Interviewer: The target is Prp, a ribosomal-processing cysteine protease from Enterocloster. The site mixes charged, aromatic and greasy side chains across strands and loops, so a binder has to cover nonpolar surface without stranding polar groups.

The target sequence is: MTHIYITNGMGYARVKIEGHAGYGAANHLPEGHDLVCASVSILGQTAMQIAIDMESEKKVSIAQMTCTPGLIDLRILPKSAHAKELQDKIEAIRTGFEILSSTFSDYVKMGWGHRQIKSGMVYPDGKCLALGKDREI

The starting minibinder, 86 residues long, is: MSLEEAKQGFLDIMEAFVEEGAMPSEKFRQEMLEALDEVKSADEVVDLVYMLGAGQSREALDLMVEYVQTGDLEAYRRVREILRNQ

Predicted starting complex, target first:
């Protein structure tokens, strides 16, 4: 089972992907034929690349990027001027995981973790309440 | 840190924000309290710390995380000093 925890908004983003989907093993498929594992991996790699690219452009700071077998844990801190760009990009990643969770519900779950963050804590650009001034990251 | 200890650490920082004049609004404070009631682990409290401190320096934010994770009173005292000097 792969568990997905995403927080997105309020000048902060987190993408945590933990565990193995187990789809290939459960369906007696050869190694490298786990479509669910491959789909999770590309979404996770894309999230990491977004963070890397935006950091190289000095739009964000990466507070954490853990990438080990069975775990990606990414925490991103945007500058207030670029918070909307980050939010929009991470929202696309979240949508991809919602599709996987819906399609492969026995193998991918969106964790209660993103339910812990009420929609009121995720807000549009210009409503980053604590980002009243630009700050170096 | 237990979930309850982490939650108390977060409440301590929230009170520091109010007392030092760093809390953006009462609406924001209430939204953070509502979110705190829904967290299920100390790790998730850290996510709230990152959201609360999104407008703060990286130094202040890292100290806030340290306090919630460890209970280190020196980290807490340093956070208050930073907030006071803004």
């Amino acid at each position: 089972m792969t568990h997905i925890y995403i927080t997105n908004g309020m000048g902060y983003a987190r993408v945590k992907i933990e565990g193995h989907a187990g789809y290939g093993a459960a369906n007696h498929l050869p190694e490298g034929h786990d479509l669910v594992c491959a789909s999770v991996s590309i979404l996770g790699q894309t999230a990491m690349q977004i963070a890397i690219d935006m950091e190289s452009e000095k739009k964000v700071s990466i507070a954490q990027m853990t990438c080990t077998p069975g775990l990606i844990d990414l925490r991103i801190l945007p500058k207030s001027a670029h918070a909307k760009e980050l939010q929009d990009k991470i929202e696309a990643i979240r949508t991809g995981f919602e599709i996987l969770s819906s399609t492969f519900s026995d193998y991918v779950k969106m964790g209660w973790g993103h339910r812990q963050i009420k929609s009121g804590m995720v807000y549009p650009d210009g409503k980053c309440l604590a980002l009243g001034k630009d700050r170096e990251i | 840190m237990s979930l309850e200890e982490a939650k108390q650490g977060f409440l301590d920082i929230m009170e520091a924000f109010v007392e030092e004049g760093a809390m953006p609004s009462e609406k924001f404070r209430q939204e953070m309290l509502e979110a705190l009631d829904e967290v299920k682990s100390a790790d998730e409290v850290v996510d709230l710390v990152y959201m609360l401190g999104a407008g703060q320096s990286r130094e202040a934010l890292d100290l806030m995380v340290e306090y919630v994770q460890t209970g280190d009173l020196e980290a807490y005292r340093r956070v208050r000093e930073i907030l006071r000097n803004q």

How do the two meet?

Designer: All structures and binding changes here are computed, with no measurement to confirm them. The binder's third helix lies across the target's Tyr12, Arg14 and Arg75, with its second and fourth helices making contacts nearby. Mutations are always in the binder, and each design is compared with the baseline, the best so far.

Interviewer: What does Pro24→Met/Arg58→Leu do?

Designer: Pro24 rests on target Leu129, while Arg58 hydrogen-bonds to Ser61 and lies against Ala63 and Leu77. Predicted binding is essentially unchanged, so the baseline stays. Met24 finds no steady partner and Leu58 touches Ser61. The binder shifts, and a new salt bridge from its Glu38 to target Arg115 may offset the lost contacts.

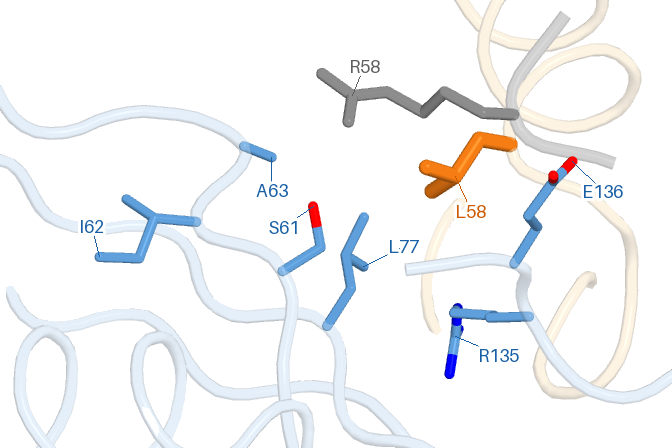
Binder Arg58→Leu near target Ser61, Ala63 and Leu77, with the old side chain gray, the new one orange and target residues blue. Here and below, any dashes link polar atoms that lie close in one sampled model; some don't hold up in repeat predictions, and the text doesn't count them.

Interviewer: And Asp43→Phe/Gly55→Trp?

Designer: Asp43 forms salt bridges with target Arg14, Lys16 and Arg75, and Gly55 has a backbone hydrogen bond to Ala130. The pair brings a predicted loss. In a shifted pose, Phe43 lies on target Tyr5 and Arg14, and Trp55 reaches Met10, Gly11 and Tyr123, among others. The added packing apparently cannot repay the lost polar bonds.

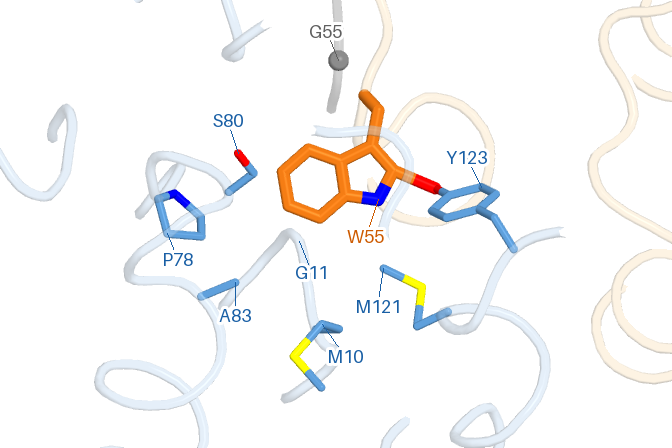
Gly55→Trp near target Met10, Gly11 and Tyr123.

Interviewer: What about Tyr50→Asp alone?

Designer: Tyr50, in the third helix, covers target Tyr12, Ala63, Arg75 and Leu77. The predicted loss is large, and no reliable binding arrangement emerges. A short, charged side chain probably cannot cover this largely nonpolar patch, even with an arginine nearby.

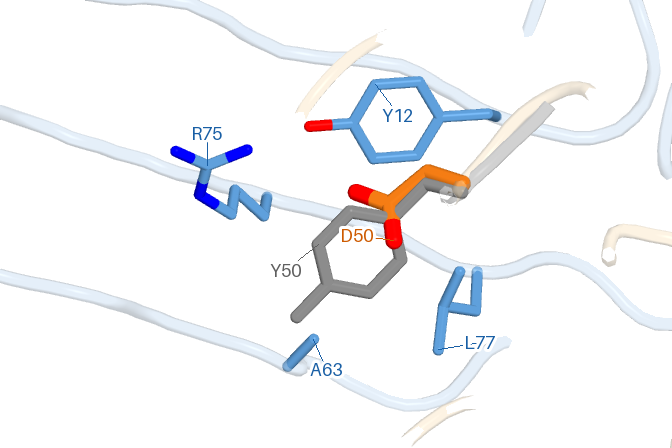
Tyr50→Asp overlaid on the baseline pose, by target Tyr12, Ala63, Arg75 and Leu77.

Interviewer: How does Glu44→Asn/Arg58→Tyr fare?

Designer: Glu44 has no steady partner, and Arg58 reaches target Ser61, Ala63 and Leu77. This is a large predicted loss, with the binder's position uncertain. A rigid ring may fit poorly where a flexible chain lay, though Asn44 could also contribute.

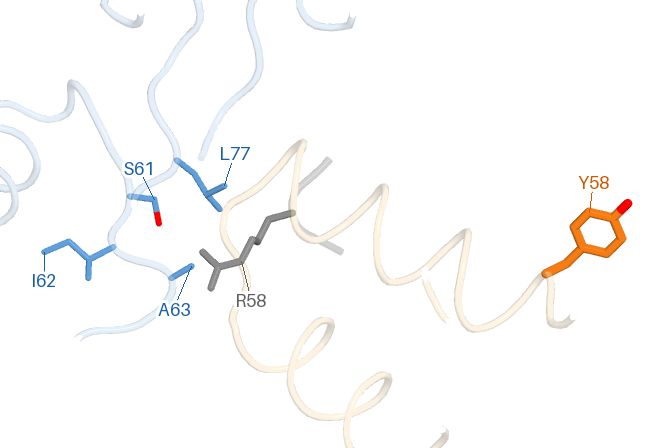
Arg58→Tyr overlaid on the baseline pose, by target Ser61, Ala63 and Leu77.

Interviewer: What comes of Glu38→Arg?

Designer: Glu38, in the second helix, only grazes target Trp112 and Gln116. Reversing its charge gives a predicted gain, and this becomes the baseline. Arg38 settles against target Tyr123, plausibly because its long chain and flat charged end suit an aromatic ring. The binder shifts, and its Asp43 gives up the bridge to target Lys16.

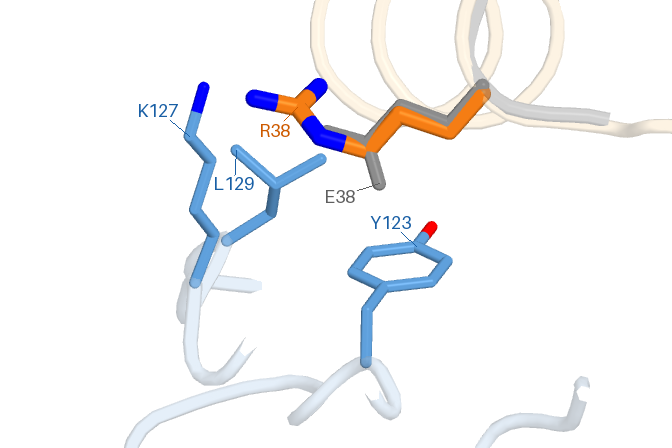
Glu38→Arg by target Tyr123, Lys127 and Leu129, with the old binder overlaid on the new pose.

Interviewer: With Arg38 in place, what about Glu31→Ile/Tyr50→Phe/Leu52→Ile?

Designer: Glu31 brushes target Leu129, Ala130 and Gly132, Tyr50 sits on Tyr12, Arg75 and Leu77, and Leu52 skims Arg135. The result is a predicted loss. Yet Ile31 gains target Met121, Leu129 and Leu131, plus a backbone hydrogen bond to Tyr123. Phe50 keeps the tyrosine's partners, and Ile52 has no steady one. These contacts don't explain the loss.

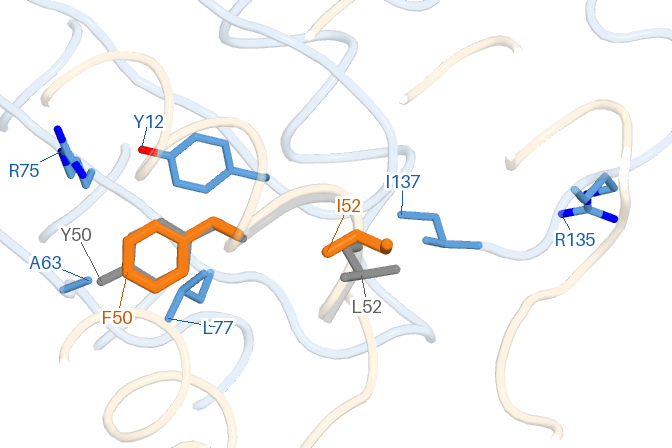
Tyr50→Phe/Leu52→Ile near target Tyr12, Arg75, Leu77 and Arg135.

Interviewer: And Tyr50→Ile by itself?

Designer: It removes the ring from target Tyr12, Arg75 and Leu77. A large loss is predicted, with no dependable pose. Since isoleucine fares badly as well as aspartate, being greasy seems insufficient: the patch probably needs a broad, flat ring.

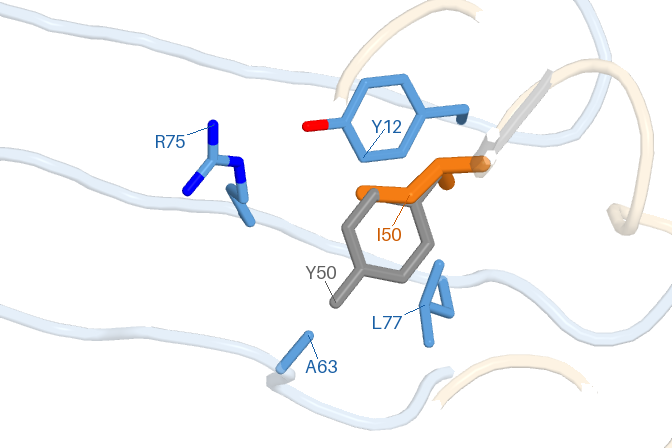
Tyr50→Ile overlaid on the baseline pose, by target Tyr12, Arg75 and Leu77.

Interviewer: What happens with Glu34→Asn/Asp43→Leu/Tyr50→Phe?

Designer: Glu34 touches target Leu129, Asp43 pairs with Arg14 and Arg75, and Tyr50 covers its usual patch. Together the mutations give a large predicted loss and no clear placement. Phe50 was compatible with a pose earlier, so I suspect the missing salt bridges, without being able to isolate them.

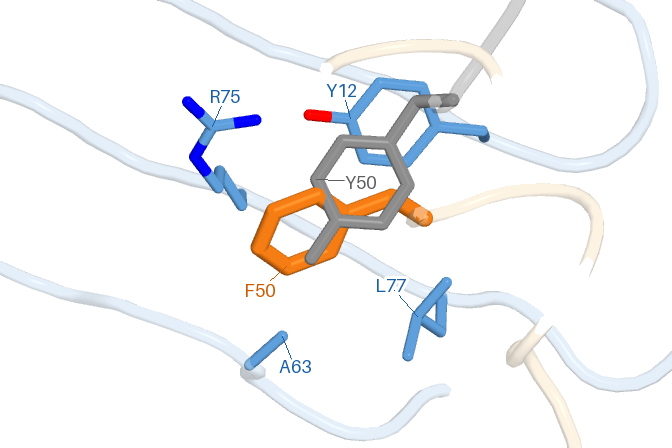
Tyr50→Phe near target Tyr12, Arg75 and Leu77.

Interviewer: And Arg38→Glu/Asp43→Leu?

Designer: Arg38 leans on target Tyr123, and Asp43 bridges Arg14 and Arg75. Again the predicted loss is large and the pose unresolved. Restoring Glu38 makes this the starting binder with only Leu43 changed. That binder has a defined pose, which suggests the acid at 43 helps anchor it.

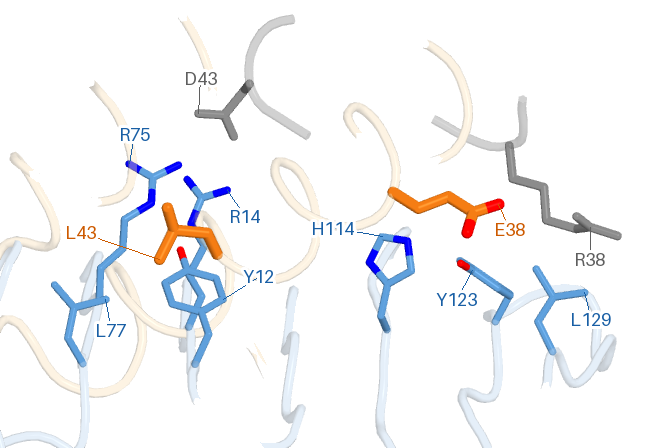
Arg38→Glu/Asp43→Leu overlaid on the baseline pose, near target Arg14, Arg75 and Tyr123.

Interviewer: What does Asp47→Tyr do?

Designer: Asp47, a helical turn from Asp43, hydrogen-bonds to target Tyr5 and Tyr12 and forms salt bridges with Arg14 and Arg75. Replacing it causes a large predicted loss, leaving no trustworthy pose. A bulky neutral ring probably crowds this polar cluster and leaves the arginines short of a countercharge.

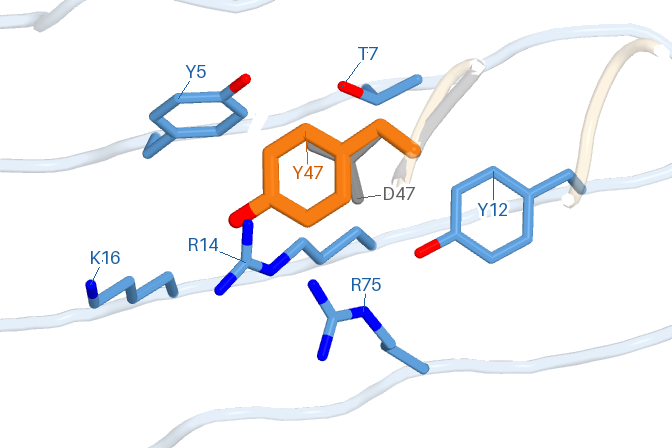
Asp47→Tyr overlaid on the baseline pose, by target Tyr5, Tyr12, Arg14 and Arg75.

Interviewer: How about Ala35→Ser/Arg38→Pro/Asp47→Asn?

Designer: Ala35 grazes target Tyr123, Arg38 rests on it, and Asp47 holds the tyrosines and arginines. The design shows a large predicted loss. In a shifted pose, Ser35 and Pro38 lack steady partners, while Asn47 hydrogen-bonds to target Thr7, Tyr12 and Arg75 but cannot form salt bridges. The missing charge may matter, as may proline disturbing the helix.

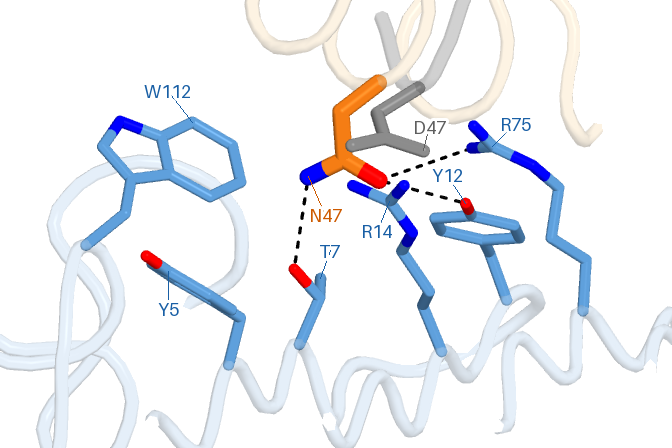
Asp47→Asn near target Thr7, Tyr12, Arg14 and Arg75.

Interviewer: And Lys40→Phe/Asp43→Gln/Tyr50→Thr?

Designer: Lys40, in a loop, has no steady contact, Asp43 pairs with the target's arginines, and Tyr50 covers Tyr12, Arg75 and Leu77. The prediction is a large loss, without a convincing pose. Losing either the charge or the ring could account for it.

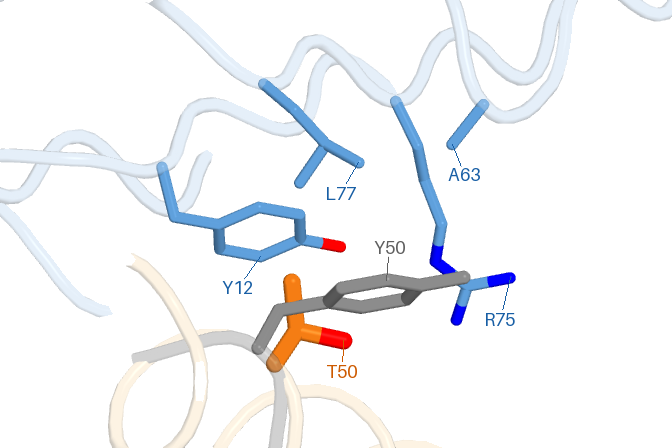
Tyr50→Thr overlaid on the baseline pose, by target Tyr12, Arg75 and Leu77.

Interviewer: What of Ala35→Phe/Asp47→Lys/Tyr50→Ser?

Designer: Ala35 sits at the edge of target Tyr123, while Asp47 and Tyr50 share Tyr12 and Arg75. A large predicted loss follows, and the binder finds no definite position. Lysine would face positive arginines and serine would leave the patch uncovered, though their effects cannot be separated.

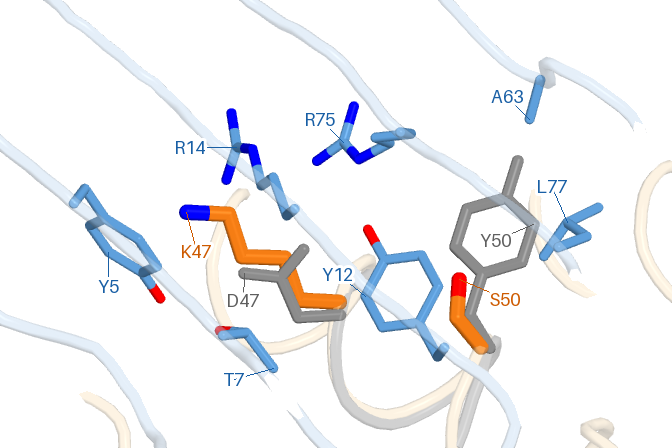
Asp47→Lys/Tyr50→Ser overlaid on the baseline pose, by target Tyr12, Arg14, Arg75 and Leu77.

Interviewer: How does Glu31→Ala/Asp47→Glu/Leu61→Ala turn out?

Designer: Glu31 lightly touches the target around Leu129, Asp47 sits in the polar cluster, and binder Leu61 meets target Leu77. This too is a large predicted loss with an uncertain pose. Glutamate keeps the charge, so its extra length may misplace the acid, but the alanines could also be responsible.

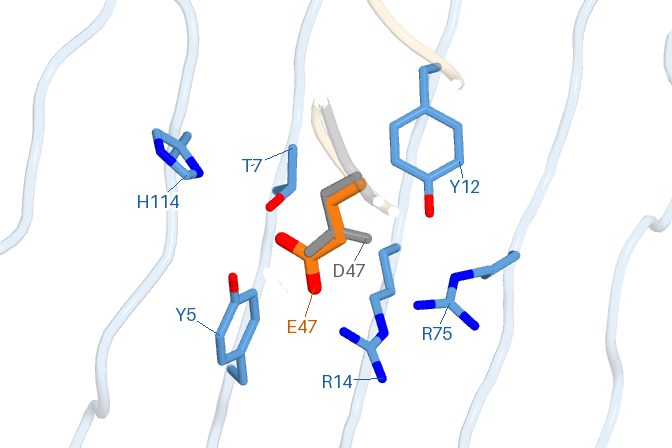
Asp47→Glu overlaid on the baseline pose, by target Tyr5, Tyr12, Arg14 and Arg75.

Interviewer: And Gly55→Thr?

Designer: Gly55, in a loop, now just brushes target Ile137. Threonine produces a predicted loss. It makes no steady contact, and the binder shifts. The loop may need a backbone shape that glycine adopts easily, which would also fit the earlier tryptophan design.

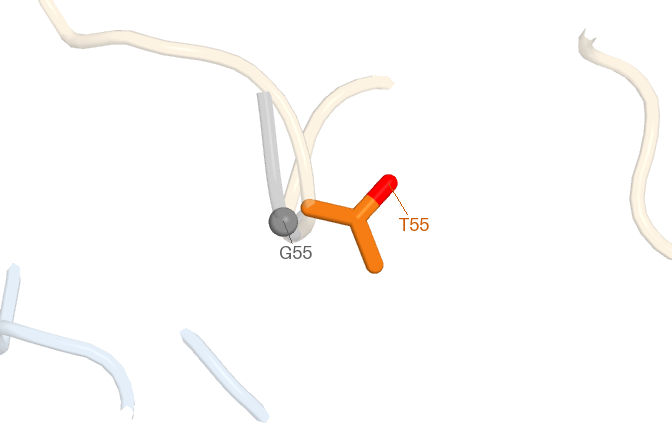
Gly55→Thr, with the old binder overlaid on the new pose and no target residue close enough to draw.

Interviewer: What about Arg58→Ala?

Designer: Arg58 hydrogen-bonds to target Ser61 and touches Ala63. Trimming it leads to a predicted loss. Ala58 loses both contacts and the pose moves. Leucine still reached Ser61 in a design that held level, so reach may matter more than charge.

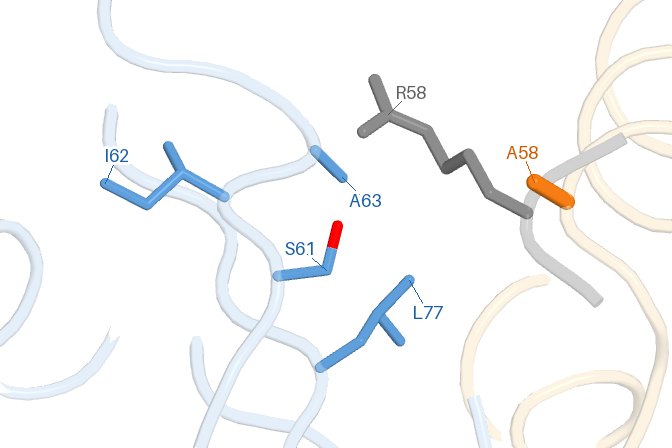
Arg58→Ala near target Ser61, Ala63 and Leu77.

Interviewer: And Glu44→Tyr/Asp47→Met?

Designer: Glu44 skims target Tyr5 and Trp112, and Asp47 binds Tyr5, Tyr12, Arg14 and Arg75. The predicted loss is large, and no pose is well supported. Methionine cannot replace that polar network, a likely cause, although Tyr44 is not tested alone.

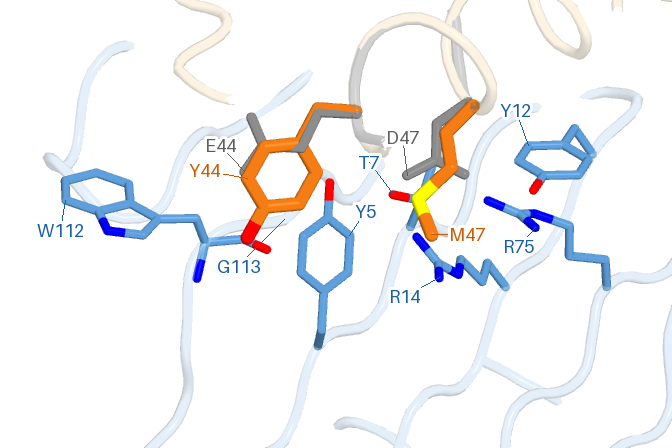
Glu44→Tyr/Asp47→Met overlaid on the baseline pose, by target Tyr5, Tyr12, Arg14 and Arg75.

Interviewer: What does Gly9→Ala/Ala54→Asn do?

Designer: Binder Gly9, in the first helix, has no steady contact. Ala54, in a loop, touches target Gly11 and Ile137 and has a backbone hydrogen bond to Arg135. The pair earns a predicted gain and becomes the baseline.

Asn54 hydrogen-bonds to the backbone of target Gly11 and Pro78 and touches Leu77. A shift brings binder Phe28, Met32 and Met51 onto target Met10, while some contacts go, including the bond from Arg58 to target Ser61. The new bonds and packing may explain the gain, though Ala9, still without a partner, could help by steadying its helix.

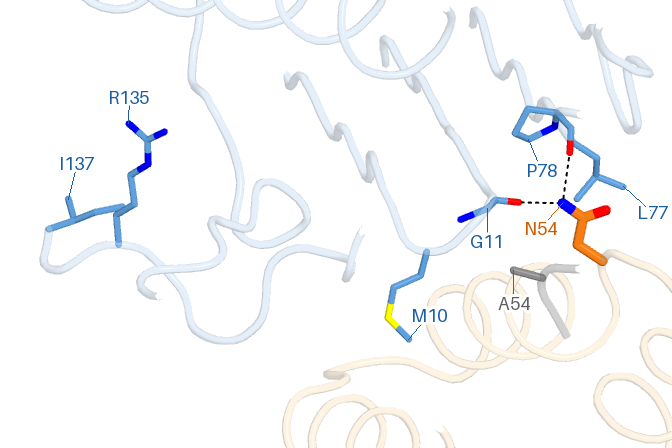
Ala54→Asn near target Met10, Gly11, Leu77 and Pro78.

Interviewer: From there, what about Ala9→Arg/Phe28→Ile/Glu31→Ile?

Designer: Ala9 is off the interface, Phe28 lies on target Met10, and Glu31 grazes Met10 and Tyr123. A predicted gain makes this the baseline. Arg9 has no steady partner, Ile28 keeps target Met10, and Ile31 nestles among Met121, Leu129 and Leu131, with a backbone hydrogen bond to Tyr123. Binder Asn54 loses its hold on target Gly11 and Leu77.

Replacing an acid beside greasy residues plausibly helps. But Ile31 made the same contacts in an earlier design with a predicted loss, so it cannot take sole credit.

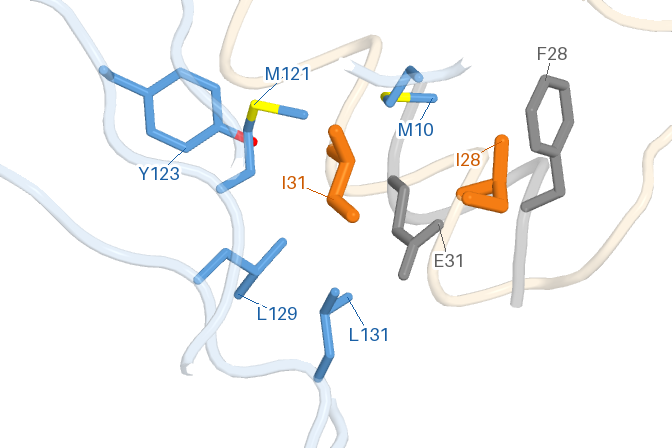
Phe28→Ile/Glu31→Ile near target Met10, Met121, Tyr123, Leu129 and Leu131.

Interviewer: Which design comes out best overall?

Designer: That last one, carrying Gly9→Arg/Phe28→Ile/Glu31→Ile/Glu38→Arg/Ala54→Asn. It shows a large predicted gain over the start, with a confidently modelled interface.

Its sequence is: MSLEEAKQRFLDIMEAFVEEGAMPSEKIRQIMLEALDRVKSADEVVDLVYMLGNGQSREALDLMVEYVQTGDLEAYRRVREILRNQ

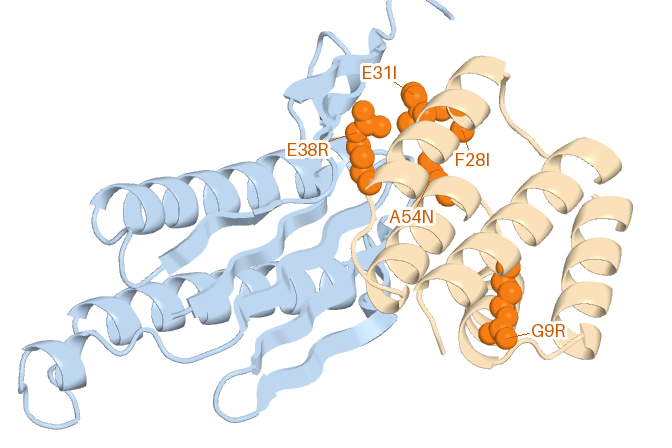
The final complex, with the target pale blue, the binder pale orange and side chains that differ from the start as orange spheres.

Interviewer: So what does this target want from a binder?

Designer: The predictions favor aspartates at binder positions 43 and 47, facing target Arg14 and Arg75, and tyrosine at 50 over Tyr12, Ala63 and Leu77. They favor arginine at 38, which ends up on target Tyr123 and paired with Asp125.

Around that core, the best design puts nonpolar residues at 28, 32 and 51 against target Met10, and isoleucine at 31 against Met121, Leu129 and Leu131. Asn54 also ends up on Met10, though these positions are never tested singly. Glycine is favored at 55, as is a long, flexible side chain at 58 that reaches target Ser61.

The predictions argue against removing either aspartate, losing the ring at 50, enlarging 55 or trimming 58 to alanine.